Scientist: The target is a KTSC domain-containing protein from Rhizobiaceae: MSTLDDGRVDGKYPLTYRNFGAIFIALRGVSMRLRIAFVFAVLAVSPVSAEELCPKYGKCVPADQFACQEVDRSSVVTRVCYNEAKAYMIIRLKKTDYHYCDVDPATVSDLLTSQSIGRFYNKHIKGSATNGRFDCRTHPVPTF

The starting nanobody, numbered sequentially like the target, is: EVQLVESGGGLVQAGGSLRLSCVASGITFRNNPVAWYRQPPGNERDWVATITVSMTFYADSVKGRFTVSRDNAKNTLYLQMNSLEPEDTATYYCWDITNNIWGQGTLVTVSS

Co-folded model of the target and the binder:
């Protein structure tokens, strides 16, 4: 069974929560001379089950390091994931993830707001159309 | 029919903050990508920020100081502007990219 990926809001929403709300409430009526064994609420610290993004020509990377958007108005581009700090974009074309390097945020904004996302990808992102401008073979590939 | 109305502009001292609003009327303001642009006096419109369904993007000149957000229940887009500088003086416009509709603009003046 594969990890949670694509089509869910899970990629957009970090699951790590600290829950320290009203756990230690209501000691009303405790005698001053009674010692109370506090039951520690063991918050379920889930083992970090890292959902990953695995581009075809790159290493798998932790999905929680990316902002991802499902794309439902293009038959080819189905998801765009982007790490702005590292200028690293992972696009899913149909069922396969591909990675692109040194991608500025304005380019990703233009992709996601273009009238045709697929045509924008083919003309402005794809290696053969851009003489490899975003090709990760000629740029440092980010590590996570 | 669809109308975008910006508000919240005004005069503010350098280092101050303002929050701009863009309210959509005549239609539900939902998942449309929306952008903020600004036009400094005597200059062309410059891109400021974009919000899509799940991502936000910022021009380098405002990154870390400005935050765009959306409240779909109120049909409203916000631009929170902090640490304002005199160079931020401009008329600020919101743009519904899908419908190609611009608001009327709201003037922000940052004095030193």
């Amino acid at each position: 069974m594969s990890t949670l990926d694509d089509g869910r809001v899970d990629g957009k929403y970090p699951l790590t929560y600290r829950n320290f709300g009203a756990i230690f409430i209501a000691l009303r009526g405790v005698s001053m001379r009674l010692r109370i064994a506090f039951v520690f609420a063991v918050l379920a610290v889930s083992p970090v089950s890292a959902e990953e993004l695995c581009p075809k020509y790159g290493k798998c990377v932790p999905a929680d390091q990316f902002a991802c958007q499902e794309v439902d108005r293009s038959s080819v581009v189905t998801r765009v994931c982007y790490n702005e700090a590292k200028a690293y974009m992972i696009i899913r074309l149909k069922k396969t993830d591909y990675h692109y390097c040194d991608v500025d945020p304005a380019t990703v904004s233009d992709l996601l707001t273009s009238q045709s996302i697929g045509r924008f990808y083919n003309k402005h992102i794809k290696g053969s159309a851009t003489n490899g401008r975003f090709d990760c073979r000629t740029h440092p590939v980010p590590t996570f | 029919e669809v109308q975008l109305v910006e508000s919240g502009g005004g005069l503010v001292q350098a280092g101050g903050s303002l929050r701009l609003s863009c309210v959509a009327s005549g239609i539900t303001f939902r998942n449309n990508p929306v952008a903020w642009y600004r036009q400094p006096p005597g200059n062309e419109r410059d891109w400021v920020a974009t919000i899509t369904v799940s991502m936000t993007f910022y021009a380098d000149s405002v990154k870390g100081r400005f935050t765009v957000s959306r409240d779909n229940a109120k049909n409203t887009l916000y631009l929170q502007m902090n640490s304002l500088e005199p160079e931020d003086t401009a008329t600020y416009y919101c743009w519904d990219i899908t419908n190609n509709i611009w608001g009327q603009g709201t003037l922000v003046t940052v004095s030193s």

Colleague: All structures and binding changes here are computed predictions, not measurements.

Scientist: The binder's Phe57 rests against the target's Tyr82, Pro105, Val108, Ser109 and Leu112, and its Ile97 against Thr113. If I introduce phenylalanine 57 to threonine and isoleucine 97 to asparagine, does predicted binding go down?

Colleague: Yes, sharply, and no reliable complex emerges. Both replacements put polar groups into nonpolar contacts, though either could be responsible. The starting design remains the reference.

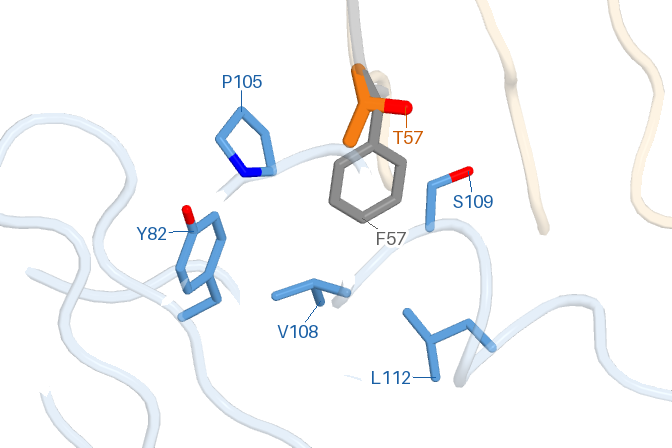
Phenylalanine 57 to threonine, overlaid on the earlier pose near Tyr82 and Leu112, with the old side chain gray, the new one orange and target residues blue. The close-ups each come from a single predicted structure, whose polar contacts are dashed; only those that persist from model to model count as bonds in the text.

Scientist: The binder's Thr52 hydrogen-bonds to the target's Gln69 and touches Leu112. Is threonine 52 to glycine harmful or helpful?

Colleague: Very harmful, the predictions say, leaving no convincing pose. Removing the side chain probably costs both contacts, with nothing here to compensate.

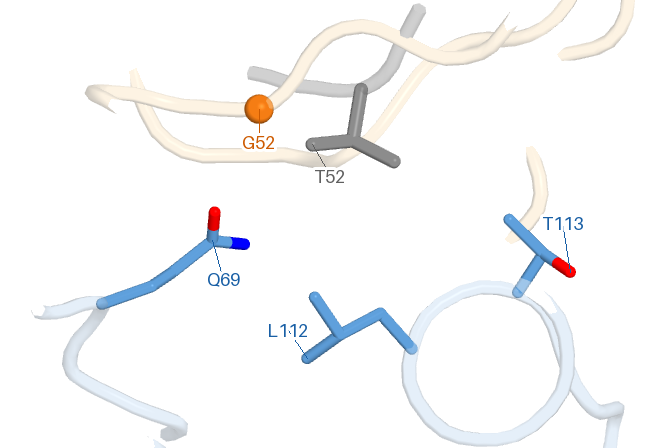
Threonine 52 to glycine near the target's Gln69, Leu112 and Thr113.

Scientist: Besides Thr52, the binder's Thr50 grazes the target's Ser109 and Thr113, and Ser54 hydrogen-bonds to the Cys68 backbone. Explain how threonine 50 to asparagine, threonine 52 to lysine and serine 54 to threonine change binding.

Colleague: They badly erode predicted binding, and placement becomes uncertain. The long lysine may crowd the interface, but this trial doesn't isolate it.

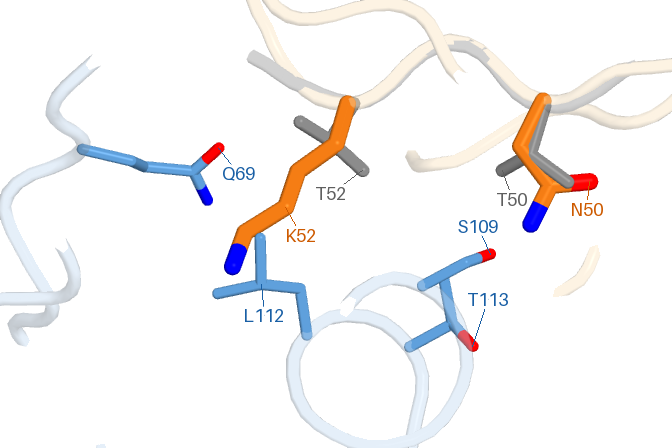
Threonine 52 to lysine and threonine 50 to asparagine, overlaid on the earlier pose near Gln69 and Ser109.

Scientist: The binder's Val53 leans on the target's Gln69, while Phe57 covers the patch around Tyr82. Assume valine 53 to threonine and phenylalanine 57 to leucine. Is binding predicted to drop?

Colleague: No, it's predicted to rise, making this the reference. Thr53 hydrogen-bonds to Gln69 through backbone and side chain, and Leu57 keeps Tyr82, Val108 and Ser109. The binder's Trp47 gains Pro105 and Ser54 packs against Gln69, while Pro33 loosens from Thr113. Threonine adds a hydroxyl to valine's shape, which plausibly suits glutamine's amide, though leucine may contribute too.

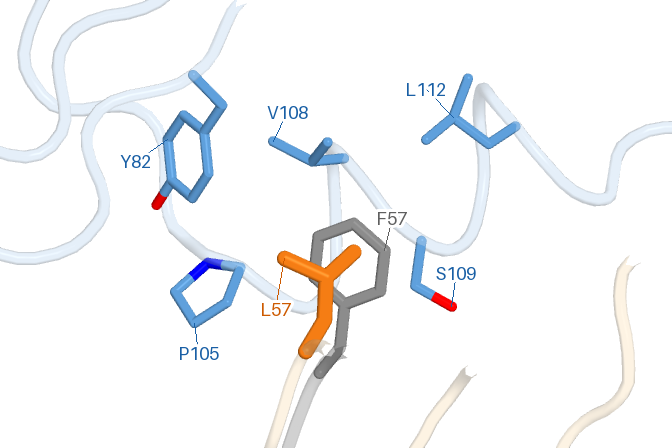
Phenylalanine 57 to leucine near the target's Tyr82, Val108 and Ser109.

Scientist: The binder's Thr52 still bonds to the target's Gln69, and Thr56 skims Glu84. If I introduce threonine 52 to serine and threonine 56 to serine, does predicted binding go down?

Colleague: Yes, steeply, with no dependable pose. Serine keeps the hydroxyl, so perhaps the missing methyl groups help hold this loop in shape.

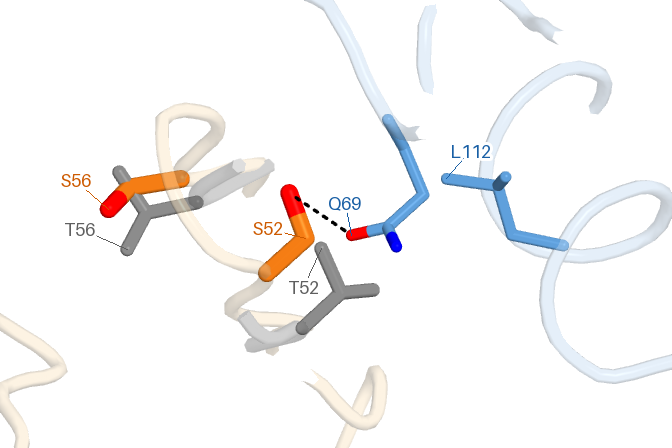
Threonine 52 to serine and threonine 56 to serine, with the target's Gln69 and Leu112.

Scientist: The binder's Ile97 sits against the target's Thr113. Is isoleucine 97 to valine harmful or helpful?

Colleague: Very helpful in the prediction, and it becomes the reference. Val97 keeps Thr113, and the binder's Thr52 now packs against Gln69. A shorter side chain may seat better, but the contacts hardly explain so large a gain.

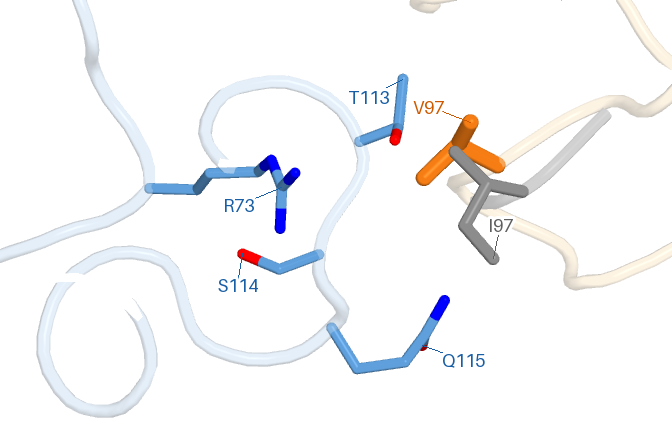
Isoleucine 97 to valine near the target's Arg73, Thr113 and Gln115.

Scientist: The binder's Pro33 brushes the target's Leu112 and Thr113. Thr52 and Ser54 both bond to and pack against Gln69, and Ser54 also bonds to Cys68. What do proline 33 to isoleucine, threonine 52 to glycine and serine 54 to glycine do?

Colleague: They boost predicted binding, and all three enter the reference. Ile33 and the binder's Met55 now press on Gln69. Gly54 keeps a backbone hydrogen bond to it, while Gly52 only grazes it. Glycine 52 alone hurt the starting design, so context matters: the glycines may make room for neighbors that take over the packing.

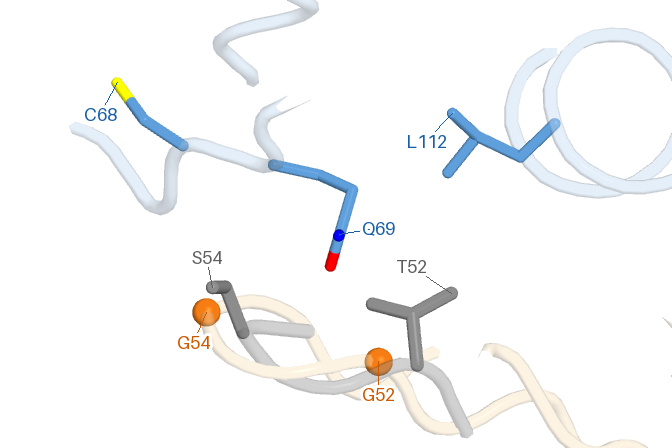
Serine 54 to glycine and threonine 52 to glycine near the target's Cys68 and Gln69.

Scientist: The binder's Met55 spans the target's Ala67, Cys68, Gln69, Val80 and Tyr82, while Arg30 and Thr56 lack stable contacts. Assume arginine 30 to lysine, methionine 55 to isoleucine and threonine 56 to isoleucine. Is binding predicted to drop?

Colleague: No, it's predicted to stay about level, so the reference stands. Ile55 keeps Ala67 and Gln69 and trades the rest for Leu112, perhaps an even nonpolar exchange. Lys30 stays free, and Ile56 just skims Glu84.

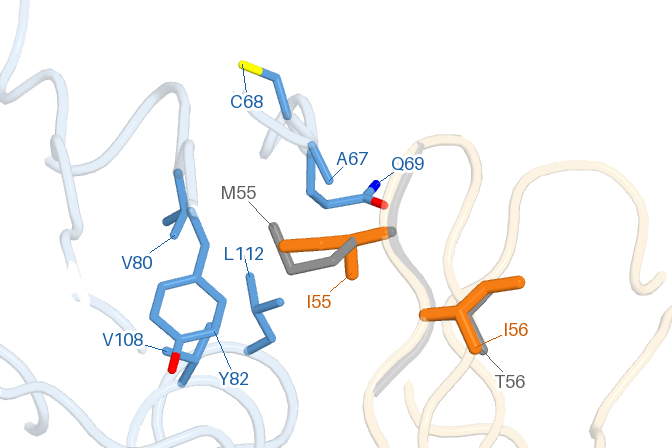
Methionine 55 to isoleucine and threonine 56 to isoleucine, with the target's Ala67, Gln69 and Leu112.

Scientist: The binder's Asn100 brushes the target's Gln115. If I pair asparagine 100 to aspartate with threonine 56 to isoleucine, does predicted binding go down?

Colleague: No, it holds roughly steady, and neither is kept. Neither new residue makes a lasting contact, so both positions seem peripheral.

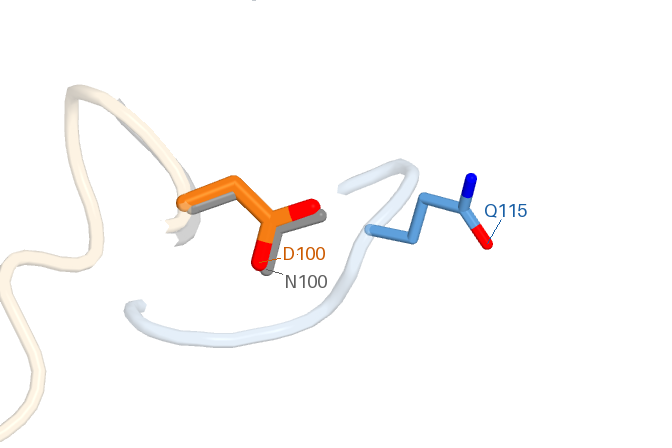
Asparagine 100 to aspartate near the target's Gln115.

Scientist: And threonine 56 to isoleucine alone, at that noncontacting binder position: harmful or helpful?

Colleague: Neither; it's predicted to be roughly neutral and isn't kept. The added nonpolar surface apparently finds no partner.

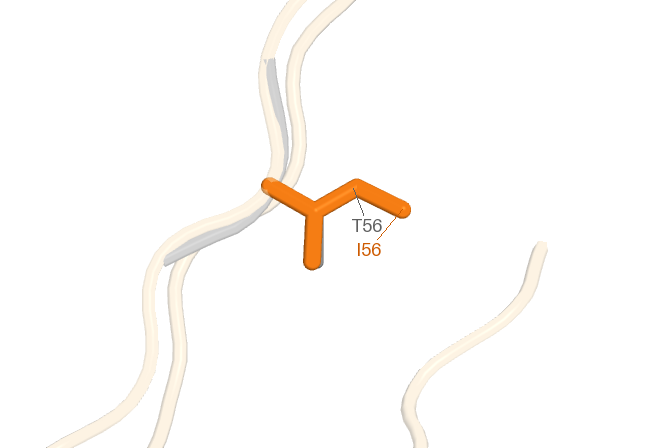
Threonine 56 to isoleucine, with no target residue close enough to draw.

Scientist: The binder's Leu57 meets the target's Tyr82, Val108 and Ser109, and Val97 meets Thr113. How do leucine 57 to tyrosine and valine 97 to leucine change binding?

Colleague: Predicted binding falls heavily, without a trustworthy pose. Phenylalanine fitted at 57 earlier, so tyrosine's hydroxyl or leucine's different branching at 97 may be the trouble.

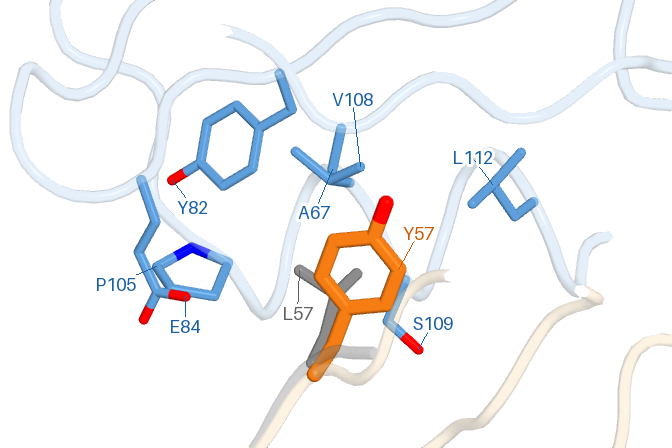
Leucine 57 to tyrosine, overlaid on the earlier pose near Tyr82, Val108 and Ser109.

Scientist: The binder's Gly52 makes only glancing contact with the target's Gln69. Assume glycine 52 to glutamine. Is binding predicted to drop?

Colleague: Yes, it's predicted to drop a long way. Gln52 packs against Gln69, but the binder's Ile33 and Met55 lose their hold on it. The new side chain seems to displace more useful contacts.

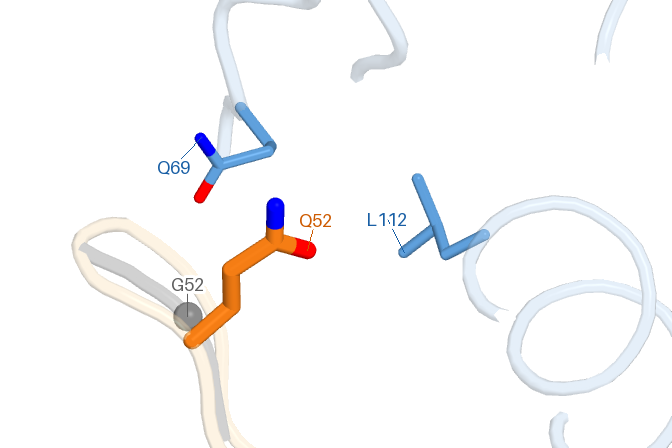
Glycine 52 to glutamine near the target's Gln69 and Leu112.

Scientist: The binder's Tyr58 grazes the target's Pro105, with Gly52 by Gln69 and Val97 on Thr113. If I introduce glycine 52 to asparagine, tyrosine 58 to methionine and valine 97 to tyrosine, does predicted binding go down?

Colleague: Yes, greatly, and no clear complex forms. Bulk at 52 or 97 is a plausible cause, although the three effects can't be separated.

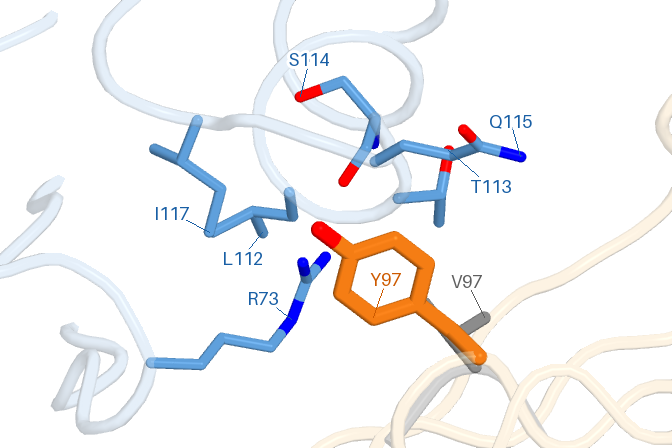
Valine 97 to tyrosine, overlaid on the earlier pose near Arg73, Thr113 and Gln115.

Scientist: The binder's Gly54 bonds to the target's Gln69, and Met55 and Leu57 both touch Tyr82. Are glycine 54 to phenylalanine, methionine 55 to threonine and leucine 57 to tryptophan harmful or helpful?

Colleague: Together they're predicted to be very harmful, with no settled pose. The rings may not fit, and threonine may lack methionine's nonpolar reach.

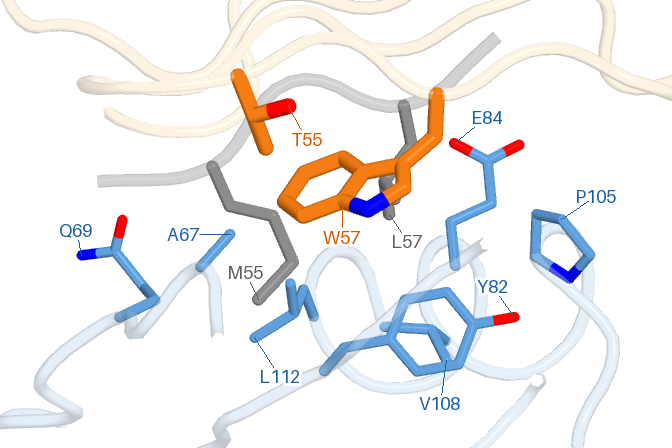
Leucine 57 to tryptophan and methionine 55 to threonine, overlaid on the earlier pose near Ala67, Tyr82 and Val108.

Scientist: The binder's Trp95 lies against the target's Thr113, while Gly54 and Met55 engage Gln69. Explain how glycine 54 to leucine, methionine 55 to phenylalanine and tryptophan 95 to histidine change binding.

Colleague: They severely erode predicted binding, leaving no credible pose. The loop may be overcrowded, or histidine may cover Thr113 poorly.

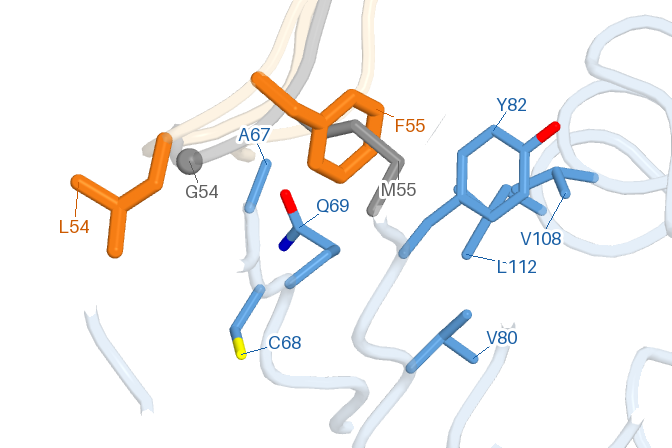
Methionine 55 to phenylalanine and glycine 54 to leucine, overlaid on the earlier pose near Cys68, Gln69 and Tyr82.

Scientist: Which design is best overall?

Colleague: The reference from the seventh trial, carrying Ile33, Gly52, Thr53, Gly54, Leu57 and Val97. It has a confidently modelled interface and far better predicted binding than the start: EVQLVESGGGLVQAGGSLRLSCVASGITFRNNIVAWYRQPPGNERDWVATIGTGMTLYADSVKGRFTVSRDNAKNTLYLQMNSLEPEDTATYYCWDVTNNIWGQGTLVTVSS

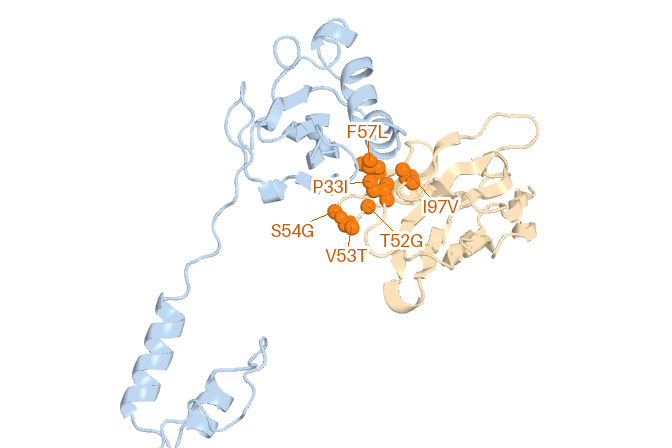
The final complex, with the target pale blue, the binder pale orange and side chains changed from the start as orange spheres.

Scientist: So what does this target want from a binder?

Colleague: The predictions favor surrounding the target's strand residue Gln69 with hydrogen bonds from Thr53 and the Gly54 backbone, plus nonpolar packing from Ile33 and Met55. They favor medium-sized nonpolar side chains at binder positions 55 and 57 against the target's Tyr82 region, and compact Val97 alongside Trp95 on the helix residue Thr113. The binder's Trp47 and Thr50 hydrogen-bond to Ser109, and Lys63 forms a salt bridge with Glu84, though none is tested alone. Binder positions 30, 56 and 100 seem to offer little.

With Ile33 and Gly54 present, the predictions argue against lengthening 52. Less certainly, since those replacements come in groups, they disfavor bulk at 54 and 97 and polar or oversized side chains at 55 and 57.